# Mutating a minibinder against nucleoredoxin-like protein 2

The target is nucleoredoxin-like protein 2 isoform X2 from Dinothrombium tinctorium, possibly a single domain of it.

Target sequence: MDLIENIQLVRKDGTQVSSSEVFSKQLIGFYFGAGWCAPCRIFTTLLADAYNQIKRDGHEFEIIYVSSDQNVQKFQSYFSELHGDWLAIPFRHEAIKALRQRFRIKGVPVLVIIRTDGTVITDEGRADIQAKGVHAFEHWISQAK

Starting binder sequence: MSERELLRRFAIAFYSLEKEAEEKGLSKSEFKDRFEEYFSKFSNELLDRLIEVFKEFKELSKENEEDREYVEIFEMFQEYLRELKEKRQ

Structure prediction before any mutation:
């Protein structure tokens, strides 16, 4: 979690949220994606649906979008139009590269599920959402140590 | 219906189909037949909208070498959706 320490995360309406507010969650999802990635545009809608249901069920879950968009306008357009009401790393922030290196991200979309202490639950979160929808969260919690 | 909701409905149907295809080892011909069943609930208006969305997605994928393989996938989606429309007329 130190990779996002002291970052002001952004909501899709542009308001800022201190990364410290994320540390109280049970699980965090780092969503690596981009608007130029057509599979991401499809997956993002499914993820938003699952996220909304997970949050409605009262679970402490947060998603942080880690963008590979080409410019800030494409980042903002994609984030505002298709994403759920989660958070994002600011466009082109140094943490983006650090997160990609830490989780060995080679392509998009990828969803990595971690505990707030930094323990990786799975790097196959995309597949879990596709197969289980809202029930992916219960699956991840059962795997948390 | 928004584009986001349209894509969400597509994703649910398609990923359910993919799961079946993997579990049963469907041939290409069998996959196409199952595709038509999974998308049978979509109106012709929604199929037309999806065909246009996938036209845009093909152009996006051509701009990025990492996504070149998806051009053929989106062409396949368009073909199957058009054929489904034709069969229902």
């Amino acid at each position: 979690m130190d990779l996002i320490e002291n970052i002001q995360l952004v909501r899709k309406d542009g308001t800022q949220v201190s990364s410290s507010e994320v540390f109280s969650k049970q699980l965090i999802g780092f969503y690596f994606g981009a608007g130029w990635c057509a599979p991401c545009r499809i997956f993002t809608t499914l993820l938003a649906d699952a996220y909304n249901q997970i949050k409605r069920d009262g679970h402490e879950f947060e998603i942080i979008y880690v963008s590979s968009d080409q410019n800030v306008q494409k980042f903002q357009s994609y984030f505002s139009e298709l994403h759920g009401d989660w958070l994002a790393i600011p466009f082109r922030h140094e943490a983006i590269k650090a997160l990609r290196q830490r989780f060995r991200i080679k392509g998009v979309p990828v969803l990595v599920i971690i505990r707030t202490d930094g323990t990786v639950i799975t790097d196959e979160g995309r597949a879990d959402i596709q197969a289980k929808g809202v029930h992916a969260f219960e699956h991840w919690i059962s795997q948390a140590k | 219906m928004s584009e986001r909701e349209l894509l969400r409905r597509f994703a649910i149907a398609f990923y359910s189909l993919e799961k079946e295809a993997e579990e049963k080892g469907l041939s290409k011909s069998e996959f196409k037949d199952r595709f038509e069943e999974y998308f049978s609930k979509f109106s012709n208006e929604l199929l037309d909208r999806l065909i246009e969305v996938f036209k845009e997605f093909k152009e996006l994928s051509k701009e990025n070498e990492e996504d070149r393989e998806y051009v053929e996938i989106f062409e396949m989606f368009q073909e199957y959706l058009r054929e489904l429309k034709e069969k229902r007329q």

All structures and effects described here come from computational prediction, and none has been measured.

## Helix 3 and its neighbours

Round 1 tests F57Y. Carrying this mutation, the binder is predicted to be stronger than the starting design. Phe57, on the binder's helix 3, rests against target Ala38, Arg41 and Ile42. Tyrosine keeps that packing and adds a hydrogen bond to Arg41. The site offers nonpolar surface beside a charged group, which plausibly suits a ring with a polar tip. The Tyr57 design becomes the incumbent, the best so far and the basis for further mutations.

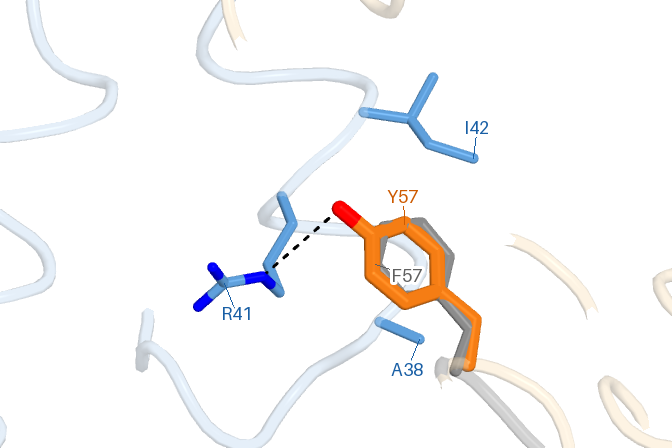
F57Y beside target Ala38, Arg41 and Ile42, with the old side chain in gray, the new one in orange and target residues in blue. In every panel, a dashed line is a polar contact in that particular model; the description keeps to bonds found in a majority of the models.

Round 2 makes L60N, about one turn along the same helix. Following this mutation, the target is expected to be bound less well than by the incumbent. Leu60 only grazes target Trp36 and Arg41, and asparagine makes no lasting contact at all. Binder Tyr57 also loses its packing on target Ile42, although binder Tyr15 settles on that residue and binder Asp67 on target Trp36. A short polar amide is probably a poor partner for the tryptophan ring. Leu60 stays.

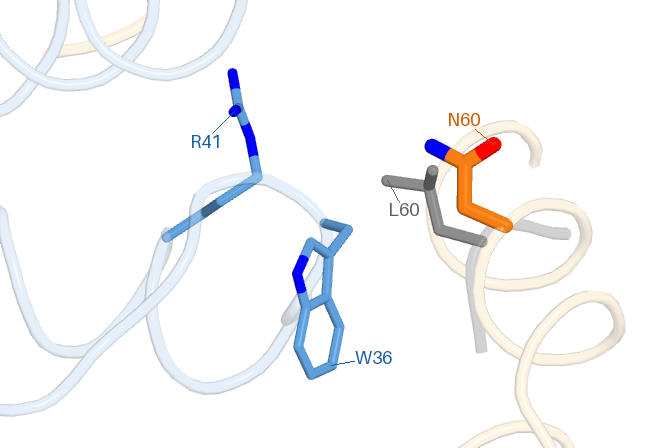
L60N with target Trp36 and Arg41.

Round 3 combines L7D/K19M/S61G/D67G. With these mutations, the binder may well bind less avidly than the incumbent, according to the prediction. On helix 1, Leu7 packs against target Thr45 and Leu82, whereas aspartate merely brushes Thr45. Met19 cannot make the hydrogen bond that Lys19 donates to the backbone of target Ala131. Ser61 in helix 3 and Asp67 in the following loop touch the target only lightly, as do the glycines replacing them.

Elsewhere, binder Arg4 leaves target Leu82, while binder Phe10 and Phe14 move against target Ile42. No single mutation can be blamed, and the set is discarded.

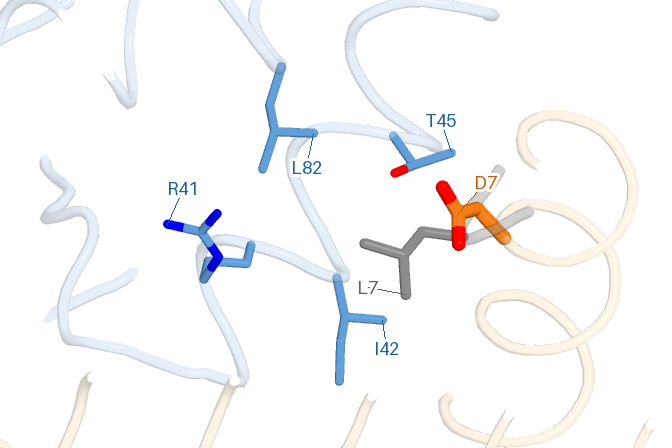
L7D, one of the round's mutations, with target Arg41, Ile42, Thr45 and Leu82.

Round 4 introduces Y57A. With it in place, predicted binding falls sharply. Alanine removes both the ring that covers target Ala38, Arg41 and Ile42 and the hydroxyl that bonds to Arg41. The complex can no longer be modelled reliably, so the new contacts are unknown. Since phenylalanine supports a bound structure without any hydroxyl, the ring is probably the more serious loss. Tyr57 is retained.

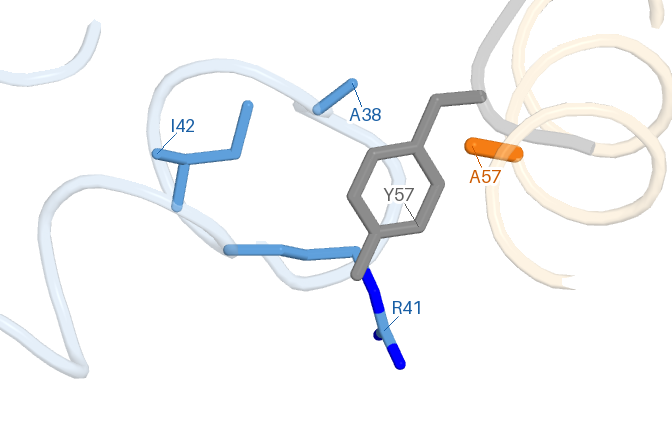
Y57A with target Ala38, Arg41 and Ile42.

Round 5 tries L60F. Computationally, the binder carrying it compares unfavorably with the incumbent. Leucine skims target Trp36 and Arg41, while phenylalanine skims Trp36 alone. The larger side chain thus adds no firm packing, perhaps because its rigid ring cannot adapt to the space. Taken with L60N, this suggests that shape matters here as well as nonpolar character. The incumbent is unchanged.

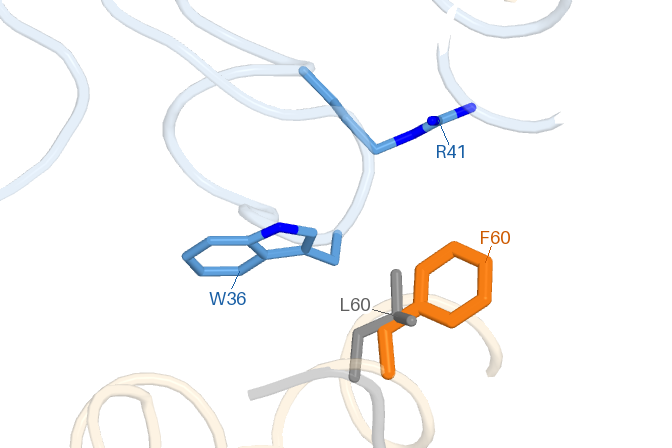
L60F with target Trp36 and Arg41.

## The binder's helices around target Ile42

Round 6 moves to helix 1. Swap in F10N and the binder ends up far weaker in the prediction. Phe10 has no persistent contact with the target, yet with asparagine there is no trustworthy model of the complex. Direct contacts do not explain this. One possibility is that the ring supports the binder's own fold and so holds the binding helices in position. Phe10 is kept.

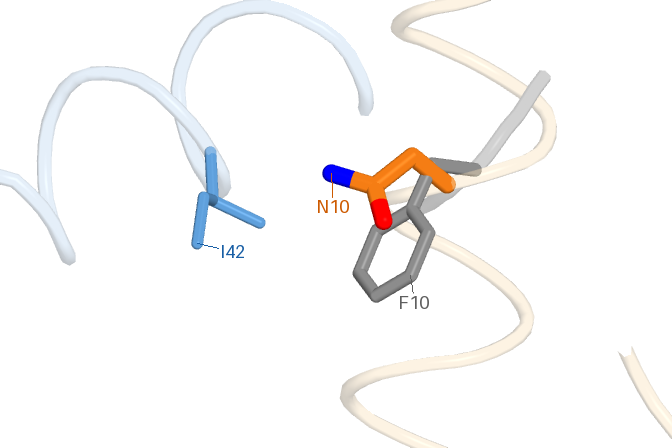
F10N with target Ile42.

Round 7 examines Y57D. Carrying it, the binder is probably weaker than the incumbent, as modelled. Aspartate forms a salt bridge with target Arg41, packs on target Ala38 and hydrogen-bonds to its backbone, but gives up the tyrosine's packing on Arg41 and Ile42. Binder Phe10 and Tyr15 now lie against Ile42 and binder Leu60 against target Trp36, while a backbone hydrogen bond between binder Arg8 and target Thr45 disappears.

These polar contacts may be why aspartate fares less badly than alanine. Even so, matching the arginine's charge does not seem to make up for the missing ring, and Tyr57 stays.

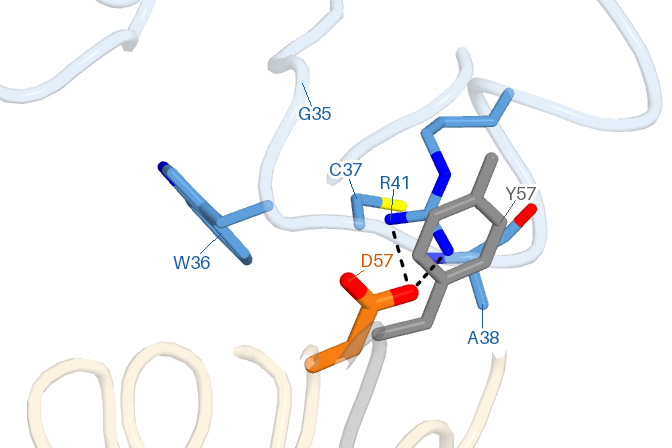
Y57D with target Gly35, Trp36, Cys37, Ala38 and Arg41, the old binder overlaid on the new pose.

Round 8 makes F74Y on helix 4. Following this mutation, the target is predicted to be bound worse than by the incumbent. Both rings pack against target Ala38 and Ile42, so the contacts give no clear cause. Unlike the hydroxyl added in round 1, this one finds no hydrogen-bond partner on the target, and it may pay a price for leaving water to sit near nonpolar side chains. Phe74 remains.

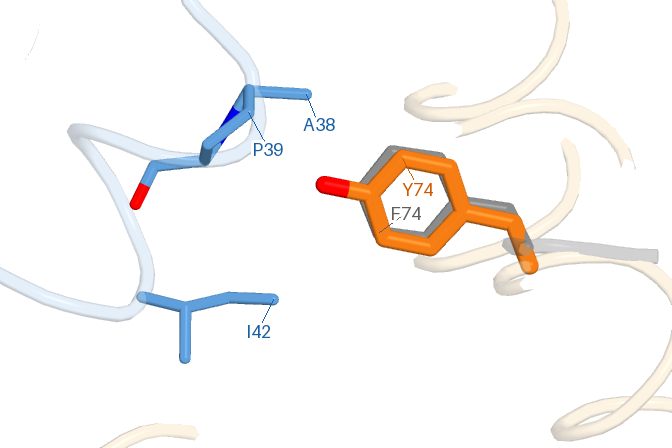
F74Y with target Ala38, Pro39 and Ile42.

Round 9 tests A11I on helix 1. With it, the modelled binder may well hold the target less avidly. Ala11 lightly touches target Ile42, Thr45 and Leu46, and isoleucine packs properly against Ile42 and Leu46. However, binder Arg8 loses its backbone hydrogen bond with target Thr45, binder Tyr15 its packing on target Gln130, and binder Tyr57 its hydrogen bond to target Arg41.

New contacts from binder Arg4 to target His83 and from binder Asp67 to target Pro39 evidently do not compensate. The branched side chain probably shifts the binder where the helices need to lie close. Ala11 is kept.

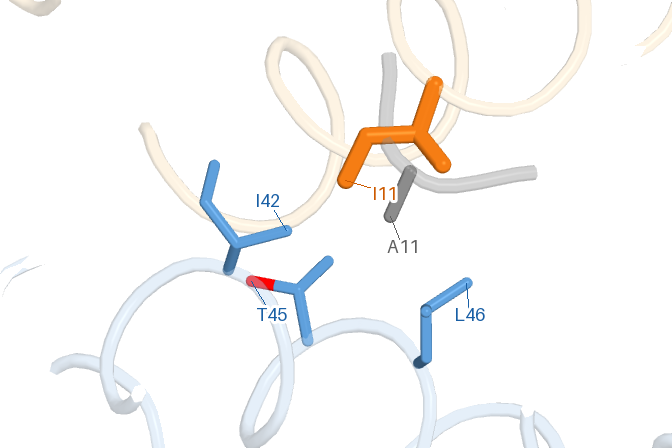
A11I with target Ile42, Thr45 and Leu46.

Round 10 introduces L7S. With this mutation in place, computed binding drops steeply. Leucine packs on target Thr45 and Leu82, but serine makes only glancing contact with target Arg41, Ile42 and Thr45. The hydrogen bonds linking binder Arg8 to Thr45 and binder Tyr57 to Arg41 are lost as well, though binder Tyr15 gains packing on Ile42. Serine is probably too small to sit firmly against this surface. The incumbent keeps Leu7.

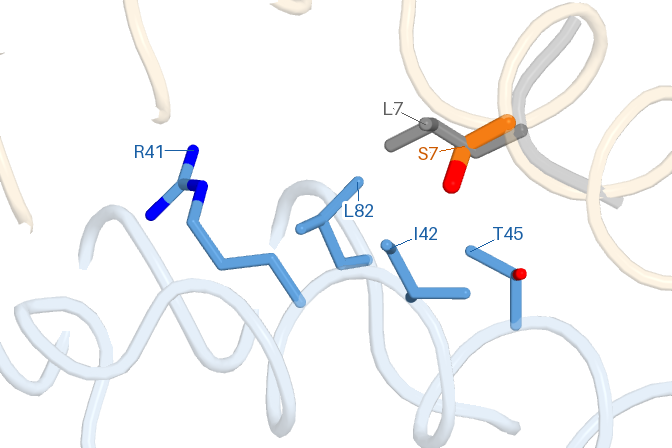
L7S with target Arg41, Ile42, Thr45 and Leu82.

## The region facing target Trp36 and Pro39

Round 11 places D67Y in the loop between helices 3 and 4. Computationally, the binder carrying it compares very favorably with the incumbent. Asp67 just brushes target Trp36, Cys37 and Ala38. Tyrosine packs against target Trp36, Cys37, Pro39 and Val108, and hydrogen-bonds to the backbone of Val108.

This patch is largely nonpolar but has an available backbone group. The likely advantage of tyrosine is that it can use both, with a broad ring and a hydroxyl on a side chain long enough to reach. The Tyr67 design is the new incumbent.

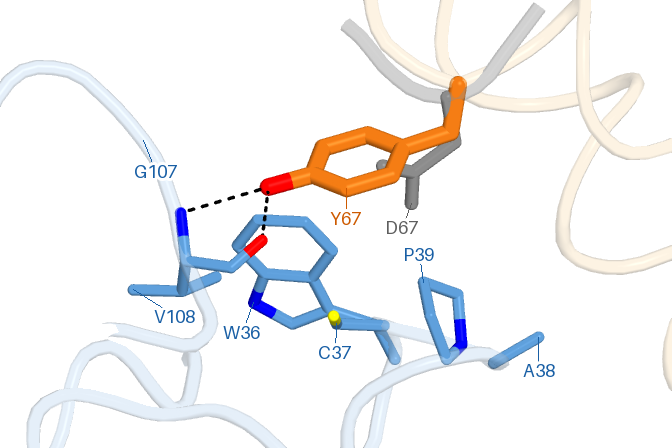
D67Y with target Trp36, Cys37, Ala38, Pro39, Gly107 and Val108.

Round 12 turns to helix 4. Swap in Y70H and the binder is expected to end up much weaker than the incumbent. Histidine still packs on target Pro39, as tyrosine does, but binder Tyr67 loses its own packing on that proline. Farther away, binder Ala11 separates from target Leu46, and binder Tyr15 loses its hydrogen bond to target Gln130. The smaller, more polar ring may provide poorer support for the cluster around Pro39, with effects that spread across the interface. Tyr70 stays.

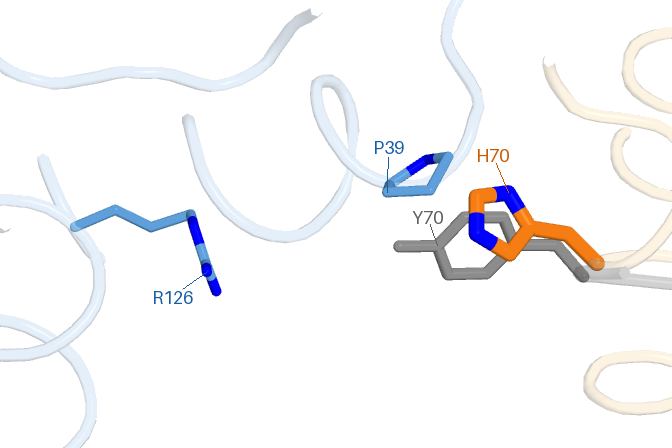
Y70H with target Pro39 and Arg126.

Round 13 combines F54D/Y57F/L60R/Y70L. Carrying these, the binder is predicted to be far weaker than the incumbent. It adopts a different pose, in which none of the mutated residues keeps steady contact with the target. Gone are the packing of Tyr57 on target Ala38, Arg41 and Ile42, that of Tyr70 on target Pro39, and the light contacts of Phe54 and Leu60.

Two nonpolar residues of helix 3 become charged, and Arg60 could be repelled by target Arg41, but the individual effects cannot be separated. Phe57 is compatible with the starting pose, so it is unlikely to be the sole cause. None of these mutations is kept.

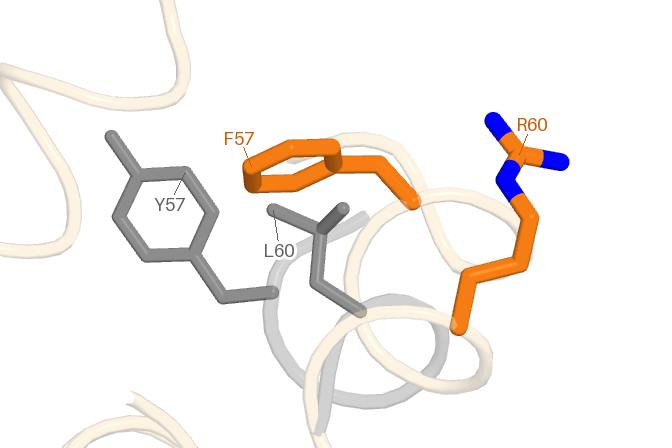
Y57F and L60R, with the old binder overlaid on the new pose and no target residue near enough to draw.

Round 14 tries L60M. Following this mutation, the target is expected to be bound better than by the incumbent. Where leucine only grazes target Gly35, Trp36 and Arg41, methionine packs against Trp36 and Arg41. Binder Glu3 also gains a salt bridge with Arg41, while binder Asn64 loses its packing on Trp36. Being nonpolar, long and flexible, methionine can probably follow a surface that asparagine, leucine and phenylalanine fit less well. Met60 joins the incumbent.

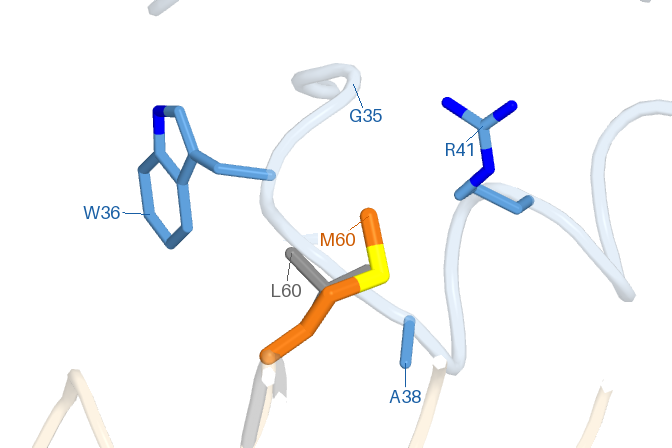
L60M with target Gly35, Trp36, Ala38 and Arg41.

## Along helix 1

Round 15 combines R4K/L7N/Y15F/Y70F. With these mutations, the binder may well bind more avidly than the incumbent, by the computed comparison. Like arginine, Lys4 packs on target Leu82 and lies near the similarly charged target Lys12, but it adds a hydrogen bond to the backbone of target His83. Asn7 gives up leucine's packing on Leu82 and its backbone hydrogen bond with target Thr45. It still packs on Thr45, gains target Ile42 and hydrogen-bonds to the backbone of target Arg41. Binder Glu3 now covers Leu82, though this brings it near the negative charge of target Glu81.

Phe15 keeps the packing on target Leu46 and Gln130 without the hydrogen bond to Gln130, and Phe70, on helix 4, still rests on target Pro39. Binder Tyr57 loses its hydrogen bond to Arg41, so that bond appears dispensable in this setting. The gain belongs to the set as a whole, which is carried forward. It also shows that position 7 can accept a polar residue, at least in this company, despite the result with serine.

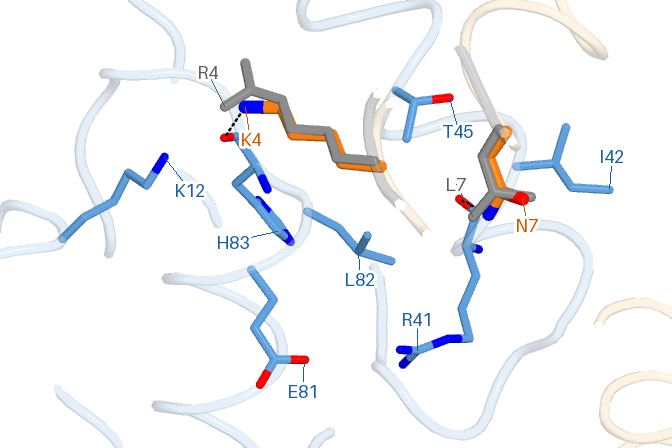
R4K and L7N with target Lys12, Arg41, Ile42, Thr45, Glu81, Leu82 and His83.

Round 16 tests E18L. With it in place, predicted binding stays about level. Neither glutamate nor leucine makes sustained contact with the target from this helix 1 position. Neighbouring binder Lys19 loses its hydrogen bond to the backbone of target Ala131, without evident cost. A nonpolar side chain seems to offer little where it has no target surface to cover, and Glu18 remains.

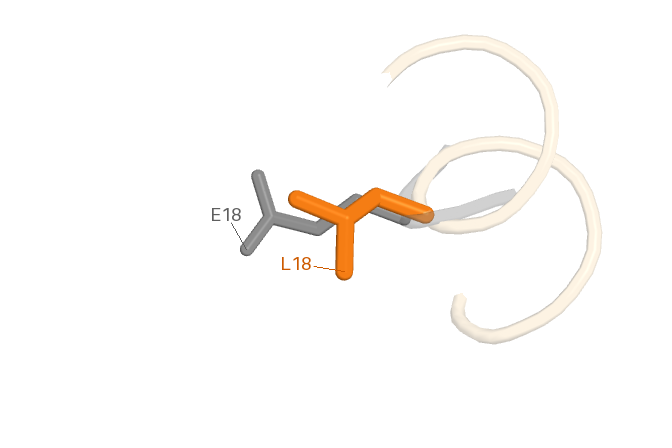
E18L, with no target residue near enough to draw.

## The interface as a whole

The best design is the incumbent from round 15, carrying R4K/L7N/Y15F/F57Y/L60M/D67Y/Y70F. Its interface is modelled with confidence, and it is predicted to bind far better than the starting design.

Final binder sequence: MSEKELNRRFAIAFFSLEKEAEEKGLSKSEFKDRFEEYFSKFSNELLDRLIEVFKEYKEMSKENEEYREFVEIFEMFQEYLRELKEKRQ

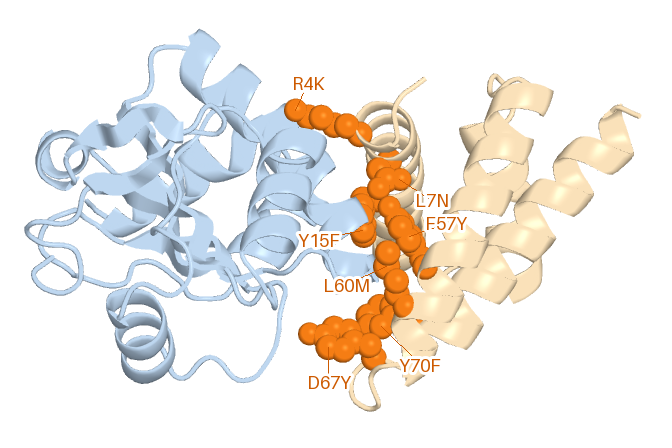
The final complex, with the target in pale blue, the binder in pale orange and side chains that differ from the start as orange spheres.

The predictions favor a binder that covers the target's Trp36 to Ile42 stretch with well-fitted, mostly aromatic side chains. Binder Tyr67, the largest single gain, reaches from target Trp36 and Pro39 to the backbone of target Val108. Position 57 favors a ring, preferably tyrosine, over target Ala38, Arg41 and Ile42. Position 60 favors flexible methionine, which in the final model lies on Ala38 and Arg41. Tyrosine or phenylalanine suits position 70 against Pro39, and phenylalanine suits position 74 against Ala38 and Ile42.

On helix 1, the models favor a small residue at 11 against target Leu46, and enough side chain at 7 to pack on target Thr45, whether leucine or, alongside the other round 15 mutations, asparagine. They retain Phe10 and an aromatic ring at 15. Binder Glu3 and Arg8 form salt bridges with target Arg41 and Asp49, and binder Lys4 bonds to the backbone of target His83, though these contributions are not tested alone.

The predictions argue against replacing the rings at 10, 57 and 70 with smaller or more polar groups, against serine at 7 and extra bulk at 11, against asparagine or phenylalanine at 60, and against an unpartnered hydroxyl at 74. Polar contacts appear most useful on this target when they accompany close packing.